The starting design was a 126-residue nanobody that sat with its CDR2 and CDR3 loops against the helices and loops of its target, a DUF2087 domain-containing protein from Actinomycetota. All structures and binding effects described here were computed by a model rather than measured.

Target sequence: MTEIPVNRAKRRLVLERLAQEFEPGLRYDERTVNAVLQLFHADHATLRRYLVDEGLLTRAEGVYWRTGGRVGPPAGSYE

Starting design: QVQLVESGGGSVQAGGSLRLSCAASGNLSSSDLLGWFRQAPGKEREGVAALKSLLDFTYYADSVKGRFTVSLDNAKNTVYLQMNSLKPEDTALYYCAARVGPGLGGLTRPSSYKYWGQGTQVTVSA

Predicted starting complex, target first:
């Protein structure tokens, strides 16, 4: 994982890729979200805020779930 | 390369218990996403449980939550599925699967897992 892009369009592409780490229909606590995001970048808190601000995740009372991003055929690659 | 071999399946009366084992020929690590899937005749393969030890993460399908427990024994390179309070609807061919790589993406989708065992049959009679 590279630095968080400053350009919003490039950043959105990175965020959409990261959103694929969270399965629609499942709920994740903040600890798990942080742990997953830390695998990709040290500043997981900034990534988490962007994911919420862009509507890719939604949160309530420390619980997160997927609300945006692609739900198409499972190419499923993380390479 | 990882080869996975399941064992421990069999026939049991409702209310009984079974422990499935999945022995890996390659090294499983705390960073791998390890899953159990099942397929009953005429139905699609469905995710039952998953584990990623590095993240202290486990997942269970609602139909098995509280009854099944997934675990990994690194020393034995073996994944387990402890199945308690078994019901006839748990009857299925059970598969162990592994996905190498970071994160949890696709944890409930069979197409996201690269390595598969051949399956072990579990039959639960009323």
């Amino acid at each position: 994982m590279t630095e968080i892009p400053v350009n919003r369009a490039k950043r959105r592409l990175v965020l959409e890729r990261l959103a694929q780490e969270f399965e629609p229909g499942l709920r994740y606590d903040e600890r798990t979200v942080n742990a997953v995001l830390q695998l990709f970048h040290a500043d997981h808190a900034t990534l988490r805020r962007y994911l919420v601000d862009e509507g890719l995740l939604t949160r309530a009372e420390g619980v997160y779930w997927r609300t945006g991003g692609r739900v198409g055929p499972p190419a499923g690659s993380y390479e | 390369q990882v080869q996975l071999v399941e064992s421990g399946g069999g026939s049991v009366q409702a209310g009984g218990s079974l422990r499935l084992s999945c022995a890996a020929s390659g090294n499983l690590s705390s960073s791998d996403l390890l899953g159990w899937f099942r397929q009953a005749p005429g139905k699609e393969r469905e995710g039952v449980a998953a584990l990623k030890s590095l993240l202290d993460f486990t997942y269970y399908a609602d139909s098995v939550k509280g009854r099944f427990t997934v675990s990994l024994d690194n020393a034995k390179n073996t994944v387990y599925l402890q199945m308690n309070s078994l019901k006839p609807e748990d009857t299925a061919l059970y598969y162990c699967a592994a996905r190498v790589g970071p994160g949890l993406g696709g944890l409930t989708r069979p197409s996201s897992y690269k390595y598969w065992g051949q399956g072990t049959q579990v039959t639960v009679s009323a």

Residues are numbered sequentially along each chain, without an antibody numbering scheme. In CDR2, L55 lay against target A35 and L39, and the backbones of L55 and D56 hydrogen-bonded to target R31. Binder F57 rested on target Y28 and T32, and binder Y59 on target L26.

In CDR3, R99 met target Y78, P102 met target F40, L104 met target V36, and L107 met target L26. Backbone hydrogen bonds tied binder L104 and G105 to target E21, and binder L107 to target E23. Binder T108 also leaned on that second glutamate and hydrogen-bonded to it. Each mutant of the binder was made from, and compared with, the best design so far, called the template.

For G103L, the predicted binding outlook was negative. This CDR3 glycine had only grazed target E21 and L39, and the mutant could not be placed reliably on the target. Glycine fits tight spaces and backbone angles that leucine cannot, so crowding or loop strain may have been responsible. The starting design remained the template.

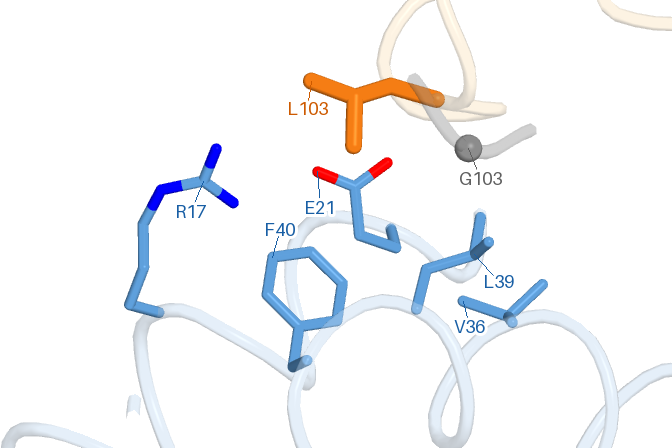
G103L near target R17, E21, V36, L39 and F40, with the old side chain in gray, the new one in orange and target residues in blue. Each close-up shows one of several predicted models, with close polar atoms joined by dashes; the text counts only contacts that most of the models share.

After D56G, G105S, G106T and L107V, the binder was predicted to hold the target more loosely than the template did. Three of these positions had made backbone hydrogen bonds, to target R31, E21 and E23. No dependable pose emerged. The shorter valine may have fallen short of target L26, but the four effects could not be separated, and none of the substitutions was kept.

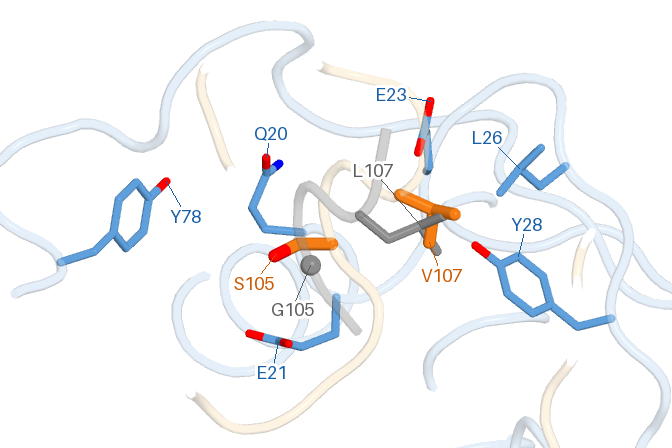
L107V and G105S with target Q20, E21, E23, L26, Y28 and Y78.

The computed change in binding for G106Q was essentially none. The glycine had brushed target Q20, E23 and Y78, and the glutamine made similarly faint contact with target Q20, E23 and P74. There was apparently room for a polar side chain here, but little for it to grip. The template stayed as it was.

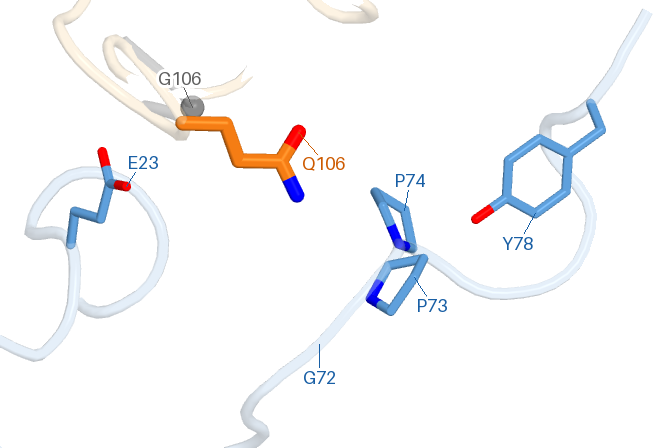
G106Q beside target E23, G72, P73, P74 and Y78.

With D56S, Y59V, G103S and G105A, recognition of the target was expected to deteriorate sharply. The mutant lacked the aromatic ring that had covered target L26, along with two flexible glycines near target E21, and its position on the target was uncertain. Lost packing or a reshaped CDR3 could each have contributed. The set was discarded.

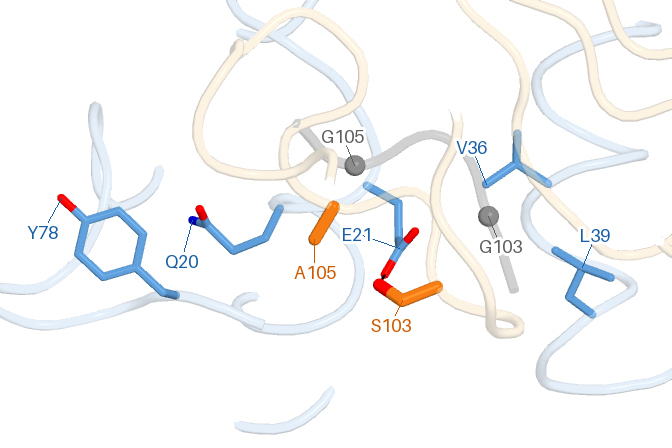
G105A and G103S with target Q20, E21, V36, L39 and Y78.

The call for F57W was that predicted binding went down. Phenylalanine had fitted against target Y28 and T32, whereas tryptophan gave no trustworthy arrangement. Both are aromatic, but the larger double ring may have been too bulky for this patch. The template kept F57.

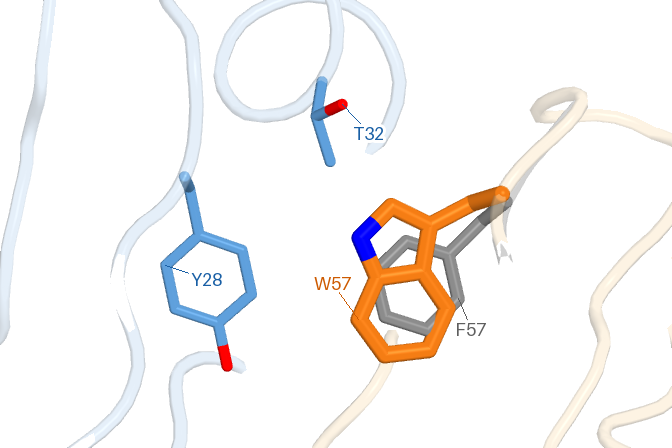
F57W next to target Y28 and T32.

The modelled interaction of the P102M mutant gained strength over the template. Proline had touched target F40, and methionine lay against the neighboring L39 instead. A flexible, nonpolar side chain can mold itself to a hydrophobic helix surface, and removing proline also frees the backbone, so either effect may have helped. This mutant became the template.

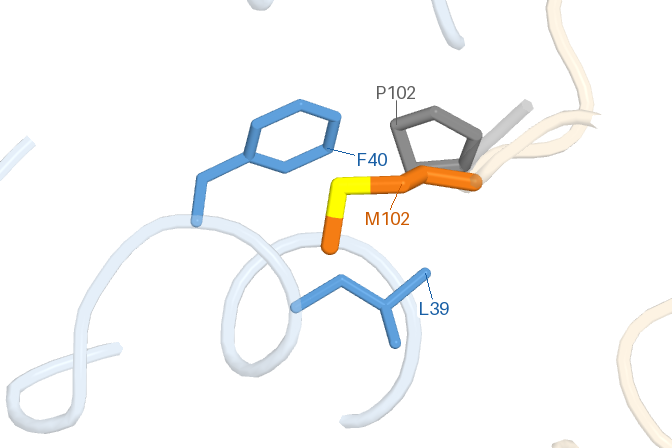
P102M with target L39 and F40.

For T108K, the computed outlook was strongly negative. In the template, T108 pressed against target E23 and hydrogen-bonded to it through both backbone and side chain. Lysine might look like a natural partner for glutamate, yet the mutant found no reliable pose. The short reach of the threonine hydroxyl probably mattered more than an opposite charge, and T108 stayed.

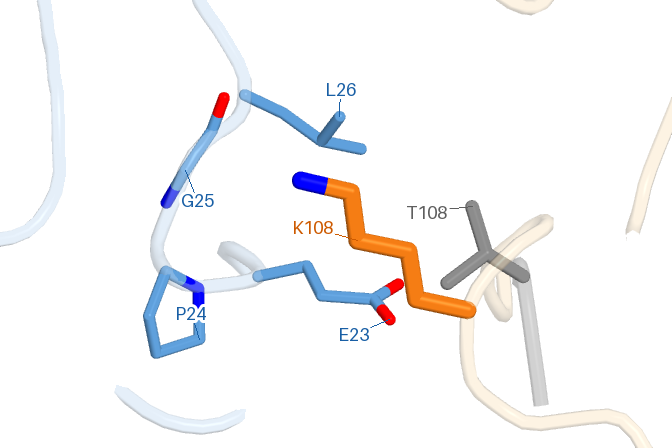
T108K laid onto the earlier design's pose, with target E23, P24, G25 and L26.

After L55E, the binder was expected to hold on far more loosely than the template. Leucine had covered target A35 and L39, which lie one helical turn apart. The new contacts could not be established, but a carboxylate on that nonpolar patch would presumably give up water without gaining a partner. The substitution was dropped.

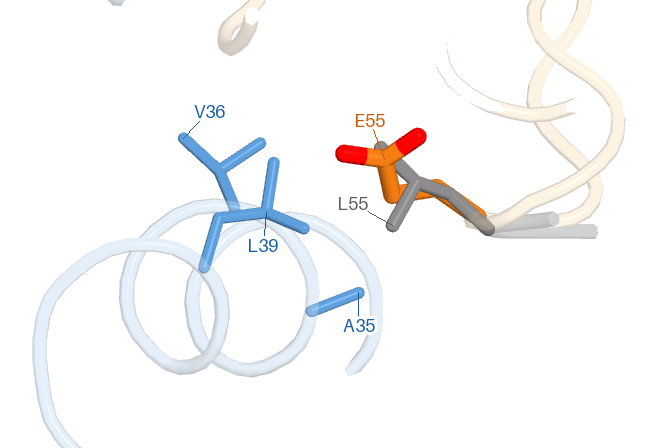
L55E beside target A35, V36 and L39.

Together, D56V, Y59F, G105A and L107I produced a decrease in predicted binding. Binder V56 kept the backbone bond to target R31, and F59 still lay on target L26. Binder A105 kept its backbone bond to target E21 and added packing there. Binder I107, however, lost both the contact with target L26 and the backbone bond to target E23, merely resting against the latter. Isoleucine branches close to the backbone and may have shifted the loop, although no mutant tested it alone. The template was unchanged.

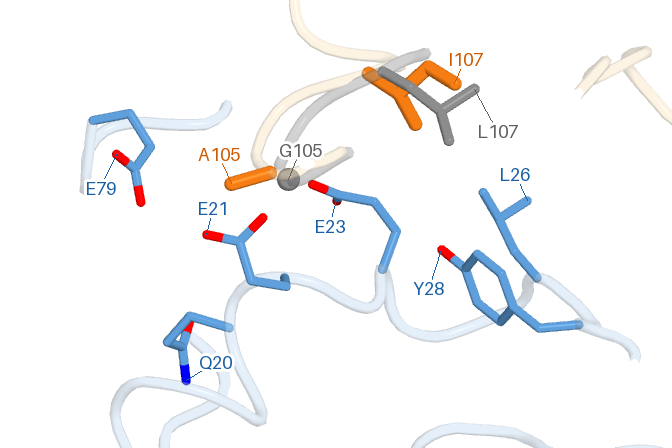
G105A and L107I with target Q20, E21, E23, L26, Y28 and E79.

With L55R, L104H, G105Y and R109V, recognition was predicted to deteriorate greatly. The two leucines had covered target A35, V36 and L39, the glycine had bonded to target E21, and the arginine had only skimmed target E23 and P73. No convincing complex resulted. Putting polar groups in place of both leucines was a plausible cause, and the set was not carried forward.

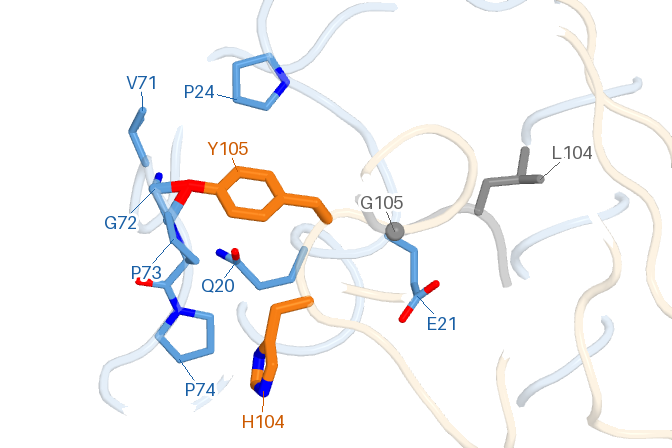
G105Y and L104H with target Q20, E21, P24 and the stretch from V71 to P74.

For L55Y, Y59F, L104E and G105E, the computed verdict was that binding fell steeply. The template's backbone at positions 104 and 105 had bonded to target E21, so two new glutamates there may have been repelled by it. Leucine packing on the target helix was also at stake. Without a settled pose, these explanations could not be told apart, and the template stood.

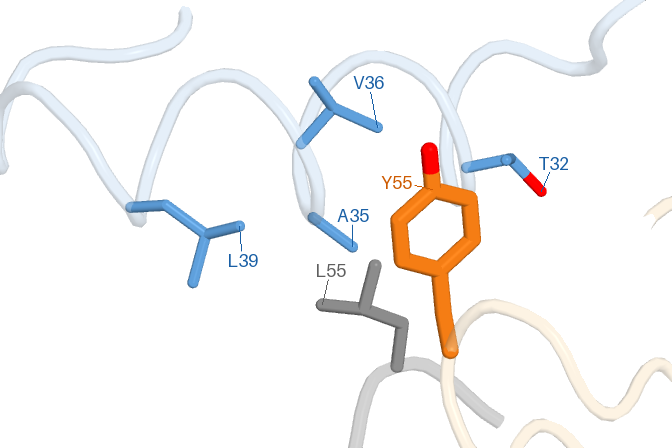
L55Y near target T32, A35, V36 and L39.

The mutant carrying F57Y, G101P, M102R and G105R made a stronger predicted interaction than the template. Binder Y57 touched both target Y28 and T32, where the template's phenylalanine had retained only the latter. Binder R102 lay on target F40 in place of L39, while position 101 had no stable contact before or after. Binder R105 preserved the backbone bond to target E21 and added packing against target Q20 and E21.

A long, positive side chain near a glutamate made chemical sense, and position 105 evidently did not require glycine. Still, the gain belonged to the four substitutions together, and all entered the template.

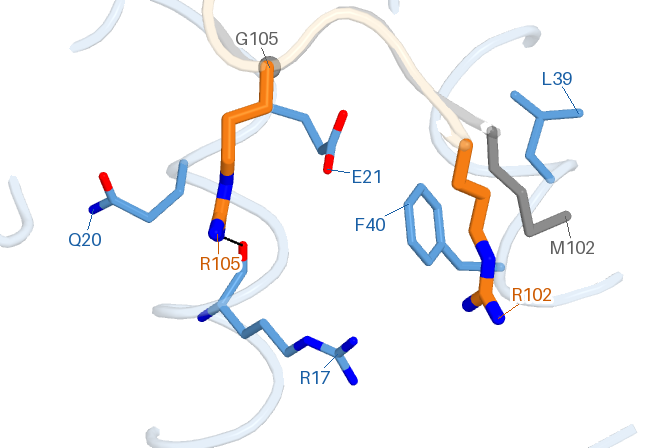
G105R and M102R with target R17, Q20, E21, L39 and F40.

The predicted outlook for L55F was strongly negative. By now, binder L55 nestled among target A35, V36 and L39, and the phenylalanine mutant could not be positioned with confidence. Since both residues are hydrophobic, the site appeared to select for shape as well, favoring a branched aliphatic chain over a flat ring. Leucine was retained.

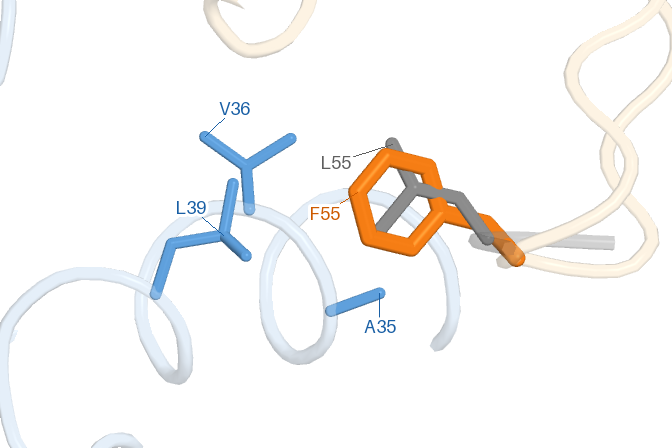
L55F with target A35, V36 and L39.

After L55T, D56T, R99Y and R102S, the modelled hold on the target was much looser than the template's. Binder D56 had bonded to target R31 through its backbone, and R99 had scarcely reached target E79. The new pose was unresolved, but smaller side chains at 55 and 102 may have uncovered the hydrophobic surface running from target A35 to F40. None of the four was kept.

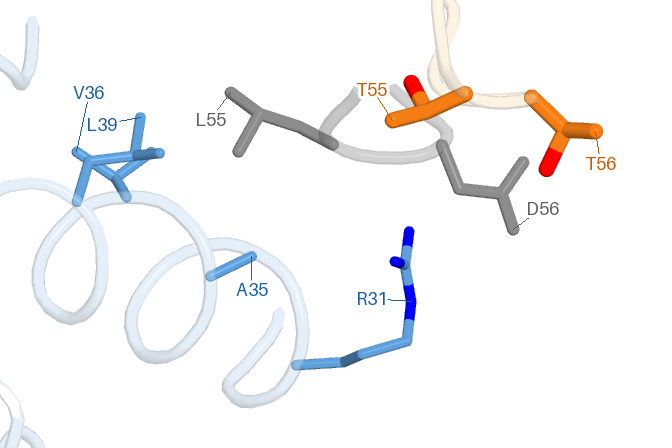
L55T and D56T laid onto the earlier design's pose, with target R31, A35, V36 and L39.

The call for Y59N with L107M was that predicted binding dropped sharply. Both original side chains had leaned on target L26, one from CDR2 and one from CDR3, and the mutant had no well-defined placement. Changing both may have undone that shared packing, though neither substitution could be blamed alone. The template kept both residues.

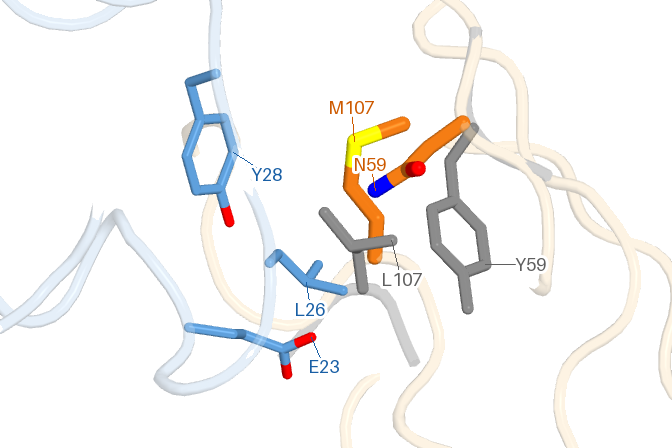
L107M and Y59N laid onto the earlier design's pose, with target E23, L26 and Y28.

For R99K with V100Q, the computed change in binding was an increase. Binder R99 had made only glancing contact with target E79, while V100 and both new residues made no steady contact at all. Elsewhere, binder R105 lost its packing against target E21. The contacts did not explain the gain, but both substitutions were carried forward.

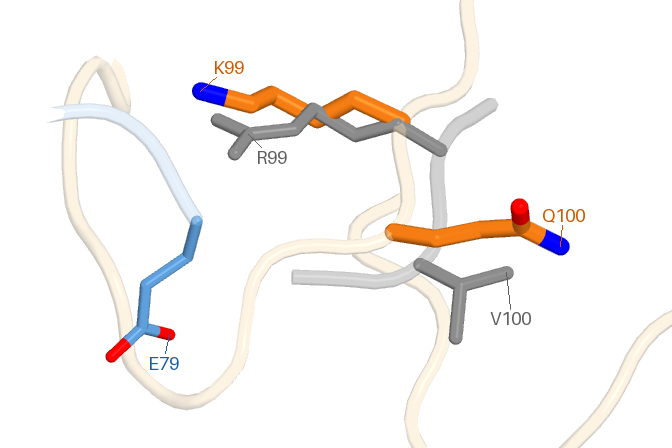
R99K and V100Q with target E79.

That mutant was the best design overall, differing from the start by F57Y, R99K, V100Q, G101P, P102R and G105R. It was predicted to bind far better than the starting design, with moderate confidence in the modelled interface.

Final design: QVQLVESGGGSVQAGGSLRLSCAASGNLSSSDLLGWFRQAPGKEREGVAALKSLLDYTYYADSVKGRFTVSLDNAKNTVYLQMNSLKPEDTALYYCAAKQPRGLRGLTRPSSYKYWGQGTQVTVSA

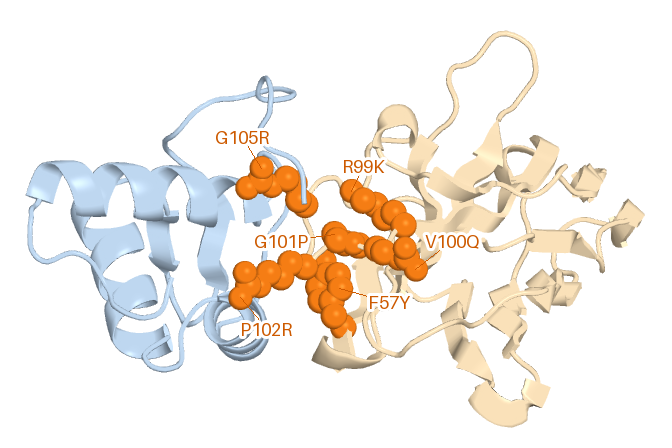
The whole final complex, with the target in pale blue, the binder in pale orange and the side chains that differ from the start as orange spheres.

Taken together, the predictions favored a binder that covered the target's hydrophobic helix face while hydrogen-bonding to its two glutamates, E21 and E23. In CDR2, the clearest preference was for leucine at 55, set against target A35, V36 and L39, with the backbone at 55 and 56 bonded to target R31. Phenylalanine or tyrosine at 57 suited target Y28 and T32. Tyrosine at 59 covered target L26, although it was only ever replaced alongside other residues.

In CDR3, the favored design kept L104 on target V36 and E21, and L107 and the small, hydroxyl-bearing T108 on target E23, while R109 rested on target P73. Long side chains suited position 102, where arginine lay on target F40 and hydrogen-bonded to the backbone of target L39. Arginine at 105, never tested alone, ended up touching target Q20, bonding to the backbone of target R17 and forming a salt bridge with target E21.

The predictions argued against glutamate or phenylalanine at binder position 55, tryptophan at 57, leucine in place of the glycine at 103, and lysine at 108. On the weaker evidence of combined substitutions, they also disfavored polar residues at 55 and 104, negative charge beside target E21, and replacing binder Y59 or L107.